# Tuning a nanobody against a metal-sensitive transcriptional regulator

The target was a metal-sensitive transcriptional regulator. The site was a mostly helical surface mixing hydrophobic, polar and charged side chains.

Target sequence: MAPEQEQQGSETMAGKHGYSDDKQKHLNRLRRIEGQIRGLQRMVEDDQYCIDVLTQTSAVNKALRSFALSMLDEHLKHCVAHAVANGGDEADEKVREASDAIARLVRS

Starting nanobody (VHH): EVQLVESGGGLVQPGRSLTLSCAASGFTLSDAIMGWYRQAPGKQRELVAAIRDKLTAYADSVKGRFTISRDNAKNSIYLQMNSLRPEDTALYYCAALLMSTADDYWGQGTQVTVSS

Structure prediction before any mutation:
Amino acid sequence: MAPEQEQQGSETMAGKHGYSDDKQKHLNRLRRIEGQIRGLQRMVEDDQYCIDVLTQTSAVNKALRSFALSMLDEHLKHCVAHAVANGGDEADEKVREASDAIARLVRS
Amino acid sequence: EVQLVESGGGLVQPGRSLTLSCAASGFTLSDAIMGWYRQAPGKQRELVAAIRDKLTAYADSVKGRFTISRDNAKNSIYLQMNSLRPEDTALYYCAALLMSTADDYWGQGTQVTVSS
């Protein structure tokens, strides 16, 4: 039996408080990356030329990094907005957390 | 074409200050995470400082001594290095990580030598 479609959950969940559009964009990116990985699996199954496999592997890595940057950028926007709204020591802690996230991503 | 051009390196005595500059072209700074890295002989390249909009990050070894900044009008970033130590001796690189493409770009590097 298909879930209650009232679609129900979807429309109700639209109040996912500003996540809706961003979340779906992230999931769509992940679905595309999943397809790229399945393509890699097929290339290996078909004994494709190693260099072609490595080229596709590099493309998947870049897609994952782009996804991570998108997630980071959205997080930084929220940290900045939170800091502006709250100020004080809480704002400083959020800024430091965002700075640590930047450092971790650019080091990888 | 993205280009990053560092300048400002040199030979300085311990305890002195130096300012590095990096002029960027081919992209707007707001589209990237910008950073300074350094590589000493025989060591791996390491992050020194990074900046994204108003947010900055620093390596522990330089916190309180180094300051990264940017000037959007000049499309440039800077590294103010105070209280320099011999262990800060390295080739310093400007780097850009473009948010939209995840592409990395690197400058040619500028040498900083801290010696008596």

Numbering runs sequentially along each chain rather than by an antibody scheme. Every structure and outcome here came from computational prediction, with nothing measured at the bench. Each design was built on and compared with the baseline, meaning the best design up to that point.

## 1. T56I/L98K

With T56I/L98K, the binder was expected to bind less tightly. Its CDR2 residue T56 had made a backbone hydrogen bond to target S99, while L98 in CDR3 only grazed target L69. The variant could not be placed reliably, and neither replacement could be blamed individually.

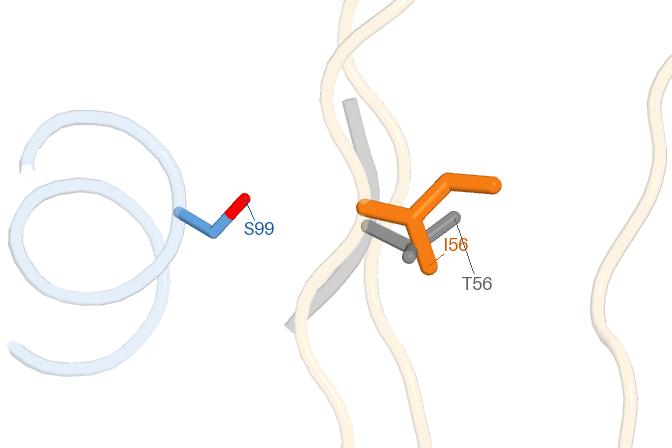
T56I near target S99, with the old side chain gray, the new one orange and the target blue. Each close-up shows one of several predicted models, with close polar atoms joined by dashes; the discussion ignores those that don't recur across predictions.

## 2. A102D

Carrying A102D, the binder was predicted to bind worse than the baseline. This CDR3 alanine had rested against target R65 and S66. An aspartate near arginine might look attractive, but no dependable complex emerged to show a salt bridge.

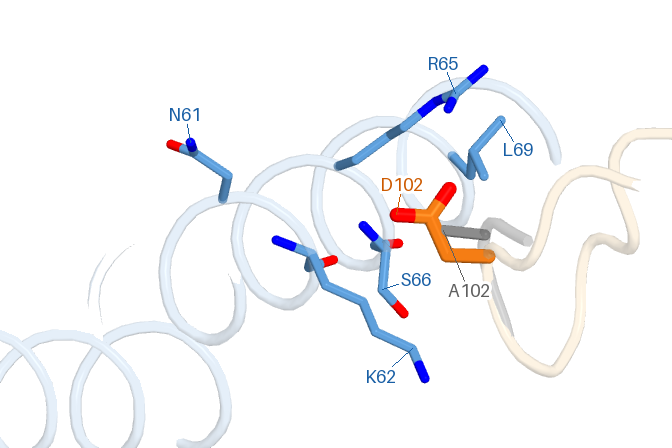
A102D beside target K62, R65, S66 and L69.

## 3. T56L/A102Y

The prediction flagged T56L/A102Y as a possible affinity loss. The replacements altered the residues facing target S99 and target R65 and S66, respectively. The binding geometry became uncertain, leaving their separate effects unresolved.

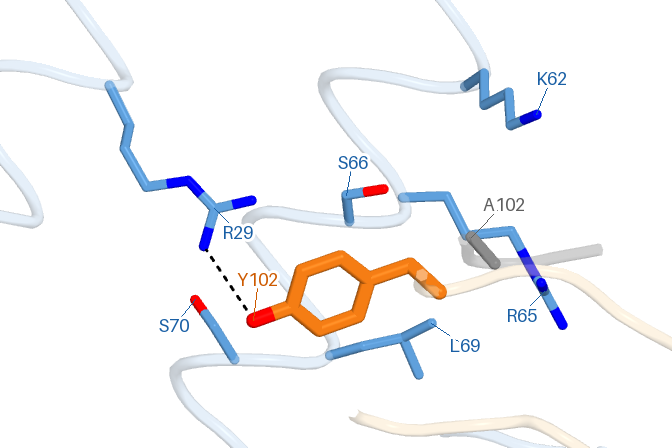
A102Y among target R29, K62, R65, S66 and L69.

## 4. R52N/A59E

Weaker binding was expected with R52N/A59E. In CDR2, R52 had formed a salt bridge with target D73 and leaned on target L76, whereas A59 hardly reached target R107. No trustworthy arrangement showed whether the glutamate could pair with that arginine.

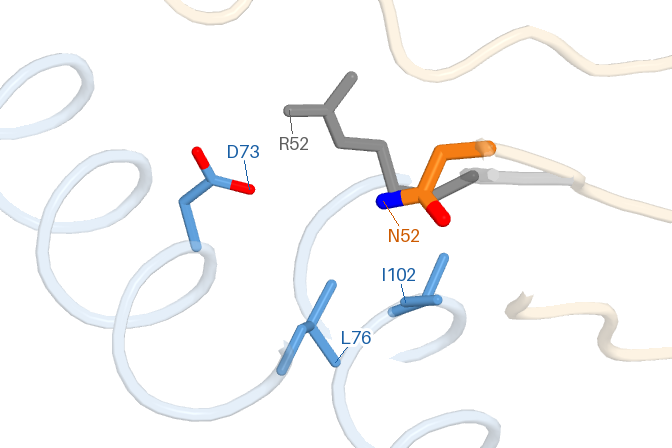
R52N laid onto the earlier design's pose, near target D73, L76 and I102.

## 5. R52N

With R52N alone, the binder also fell below the baseline in predicted binding. Asparagine is shorter than arginine and neutral, so losing the salt bridge to target D73 was a plausible cause, although the new contacts could not be established.

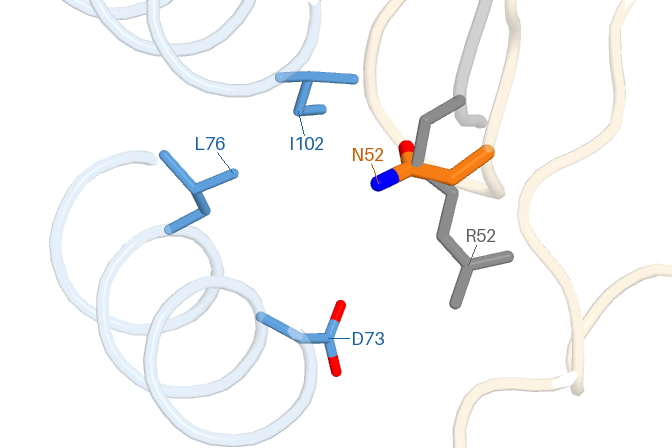
R52N beside target D73, L76 and I102.

## 6. L55R/M99D

L55R/M99D came back as a possible loss in computed affinity, without a credible bound position. L55 in CDR2 had touched target L76, V80 and A98, and M99 in CDR3 had lain against target L69 and D73. Putting charge into a hydrophobic patch could have hurt, as could placing an acid beside target D73.

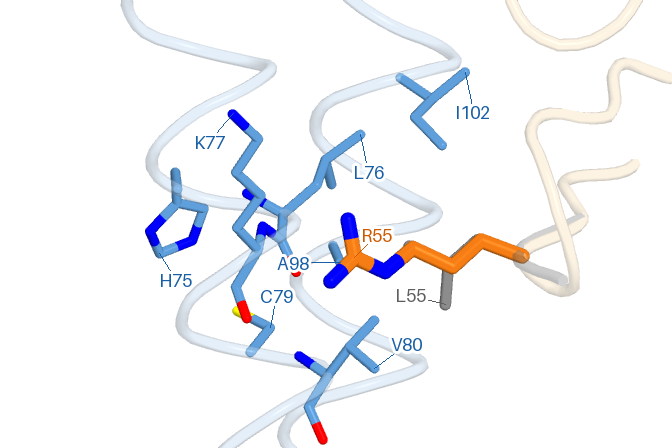
L55R laid onto the earlier design's pose, near target L76, V80, A98 and I102.

## 7. M99Y/D103E

With M99Y/D103E, binding was expected to weaken. Tyrosine put a rigid ring where flexible methionine had met target L69 and D73. Glutamate lengthened the CDR3 acid that had formed a salt bridge with target K62. The complex was too uncertain to tell which mattered.

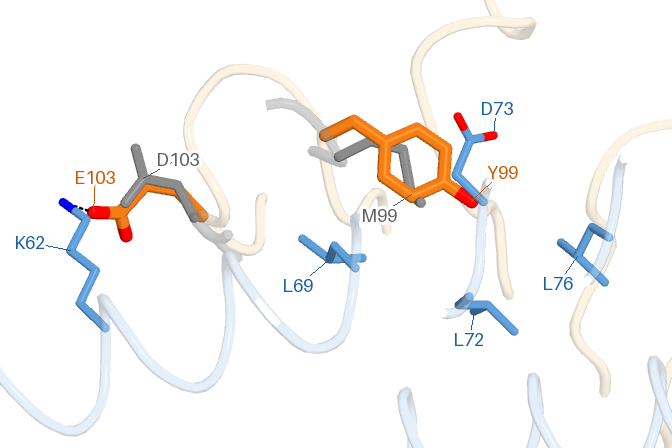
M99Y/D103E with target K62, L69, L72, D73 and L76.

## 8. L97Q

The binder carrying L97Q was modelled as binding worse than the baseline. This CDR3 leucine had nestled against target R65 and L69. A polar amide probably suited that nonpolar contact less well, though glutamine's own position remained unclear.

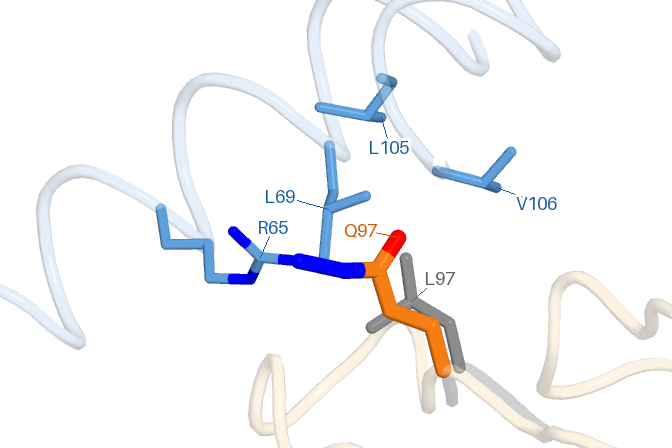
L97Q near target R65, L69, L105 and V106.

## 9. T56L

T56L alone was flagged for a possible drop in predicted affinity and gave no reliable complex. Binder T56 had bonded to target S99 through its backbone, which leucine also has, so the contacts did not explain the result.

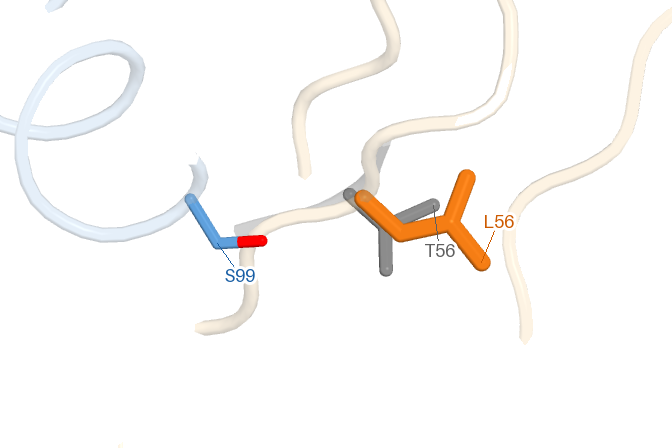
T56L beside target S99.

## 10. L55N

With L55N, the binder was expected to bind about as tightly as before. Asparagine kept the contact with target L76 but gave up V80 and A98, suggesting that leucine's hydrophobic packing there was not essential. The starting sequence remained the baseline.

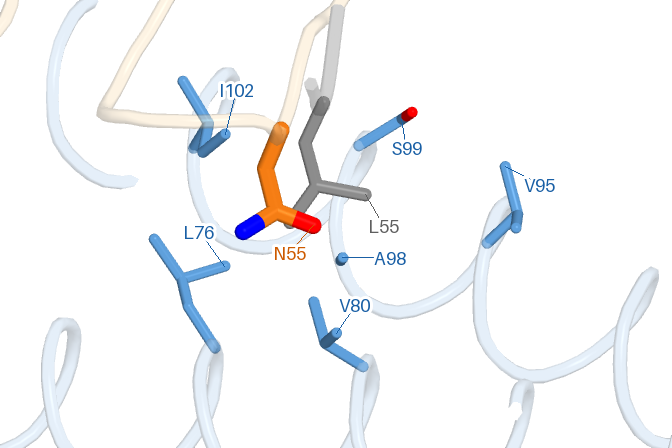
L55N facing target L76, V80, A98 and I102.

## 11. A57H

Carrying A57H, the binder roughly matched the baseline in predicted binding. This CDR2 alanine had touched target S99 and A103. Histidine kept both, reached target I102 and hydrogen-bonded to the side chain and backbone of S99. Binder S100 also gained a backbone hydrogen bond to target S66. The extra contacts brought no clear benefit, and A57H was not kept.

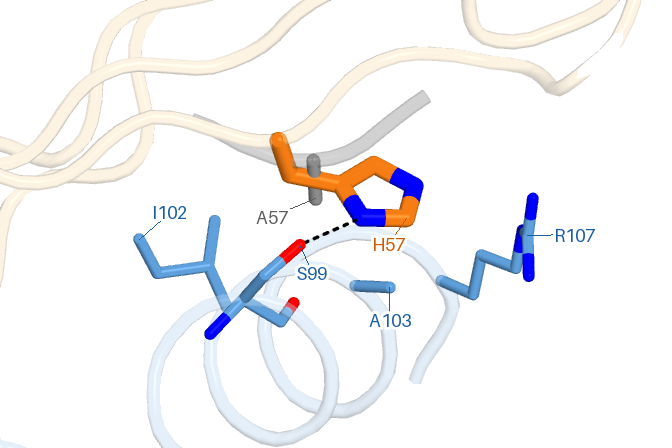
A57H with target S99, I102, A103 and R107.

## 12. L55I

The prediction flagged L55I as a possible affinity gain. Where leucine had met target L76, V80 and A98, isoleucine met V80, A98, S99 and I102. Since both are hydrophobic, branching closer to the backbone probably gave a better fit. This design became the baseline.

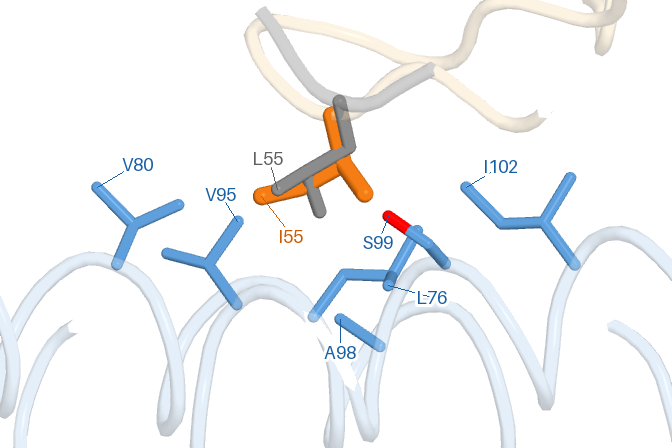
L55I among target L76, V80, A98, S99 and I102.

## 13. A102G

With A102G, the binder was expected to bind less tightly than the L55I baseline. Glycine only skimmed target R65 and S66, where alanine had packed. New contacts appeared elsewhere, including a backbone hydrogen bond from binder M99 to target S66 and a salt bridge from binder D104 to target R65. They apparently did not offset the missing methyl group or the added flexibility.

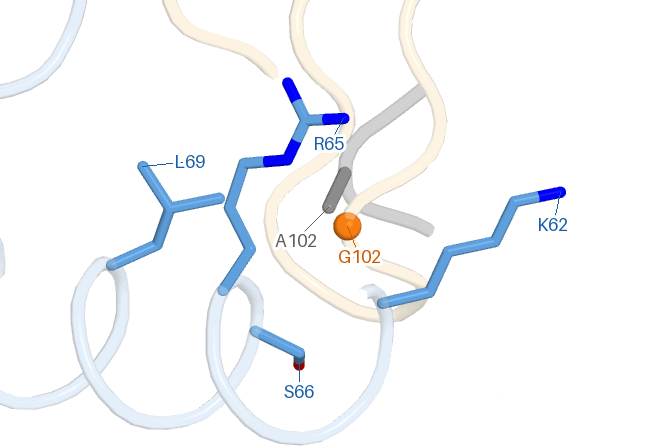
A102G near target K62, R65, S66 and L69.

## 14. A102V

Carrying A102V, the binder was predicted to bind worse than the baseline. Valine retained alanine's contacts with target R65 and S66 and added K62 and L69. The contacts alone did not account for the decline, though a branched side chain may have strained the loop.

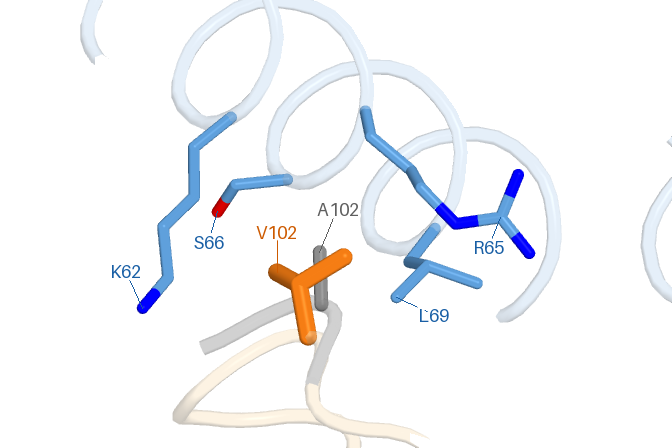
A102V beside target K62, R65, S66 and L69.

## 15. S100N

S100N registered as possibly neutral for computed affinity. This CDR3 serine had only brushed target S66, and asparagine made a backbone hydrogen bond to it. Such a bond does not require the amide side chain. The baseline stayed unchanged.

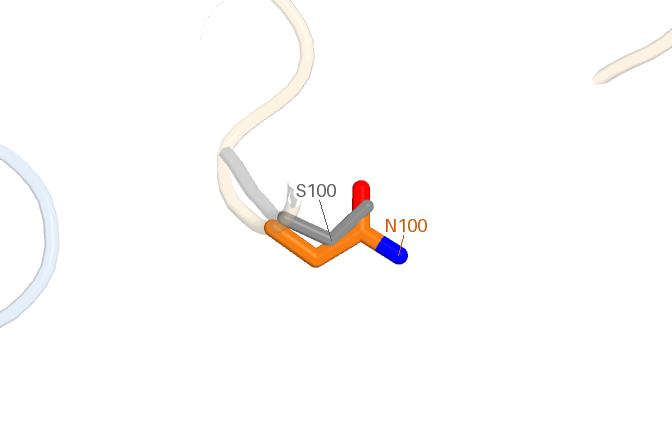
S100N, with no target residue close enough to be drawn.

## 16. A102W

With A102W, the binder was expected to bind far less tightly, and no convincing bound arrangement was found. The large indole probably could not fit where alanine had sat against target R65 and S66.

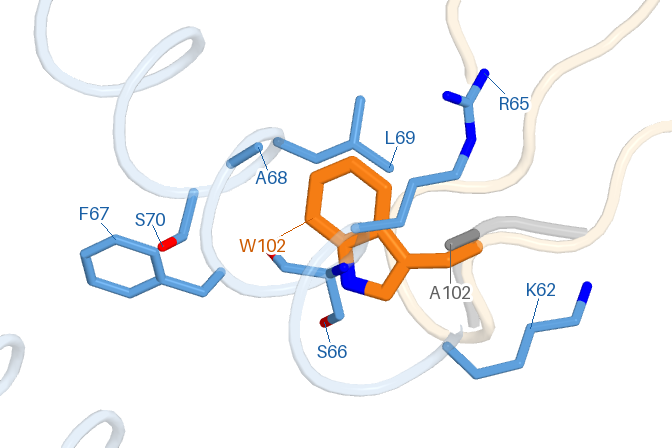
A102W laid onto the earlier design's pose, near target K62, R65, S66 and L69.

## 17. I33Y/A102G

Carrying I33Y/A102G, the binder was predicted to bind better than the baseline, and both replacements were kept. In CDR1, I33 had contacted only target V106. Tyrosine also reached target L69, L72 and I102 and hydrogen-bonded to the backbone of L69 and D73.

Binder G102 traded alanine's packing for a backbone hydrogen bond to target R65. The bonds from binder M99 and D104 seen in design 13 returned, binder L97 reached target V106, and a like-charge encounter between binder D53 and target D73 disappeared. Because A102G alone had fared worse on this baseline, tyrosine likely drove the gain, but I33Y was never tried without the glycine.

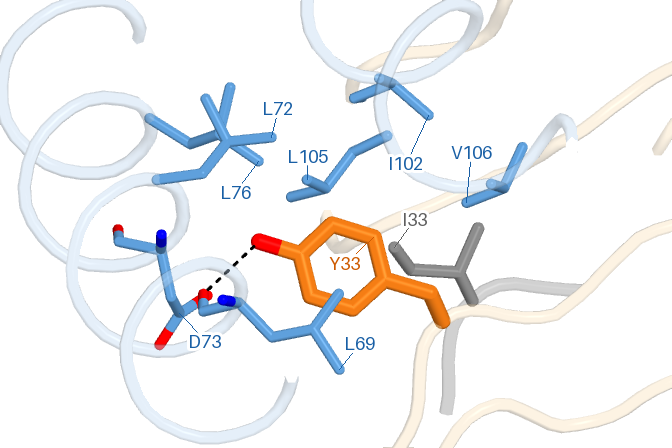
I33Y among target L69, L72, D73, I102 and V106.

## The resulting design and what this target wants

The best design overall was I33Y/L55I/A102G. Its predicted binding was far better than that of the starting nanobody, with moderate confidence in the modelled interface.

Final sequence: EVQLVESGGGLVQPGRSLTLSCAASGFTLSDAYMGWYRQAPGKQRELVAAIRDKITAYADSVKGRFTISRDNAKNSIYLQMNSLRPEDTALYYCAALLMSTGDDYWGQGTQVTVSS

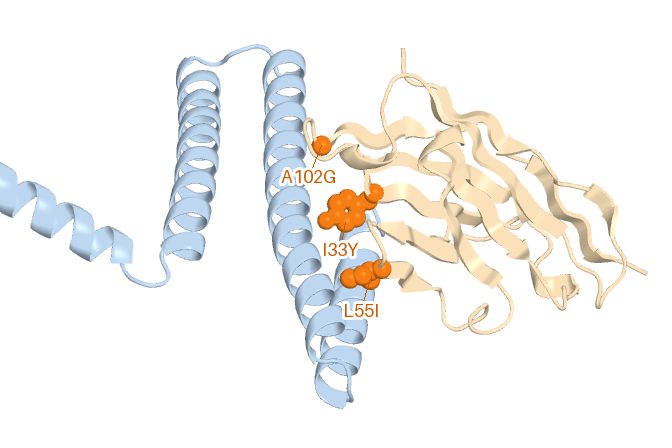
The whole final complex, with the target pale blue, the binder pale orange and I33Y/L55I/A102G as orange spheres.

The predictions favored covering the target's hydrophobic stretch with well-fitting side chains. At binder position 33, that meant tyrosine, with a ring for packing and a hydroxyl for hydrogen bonding. At 55 it meant isoleucine, against target L76, V80 and I102, and at 97 leucine, against target L69 and V106. The binder's framework contributed too, with Y37 bonding to the backbone of target V106 and L47 lying against target A103, V106 and R107.

Around that core, the favored design paired opposite charges: binder R52 with target D73, binder D103 with target K62, and binder D104 with target R65. Backbone hydrogen bonds tied binder T56 to target S99 and CDR3 to target R65 and S66.

The predictions also favored a very small residue at binder position 102, either alanine or, when accompanied by Y33, glycine. They argued against aspartate, valine or tryptophan there, and against R52N, T56L and L97Q. Extra contacts alone, as with A57H and A102V, did not ensure tighter predicted binding.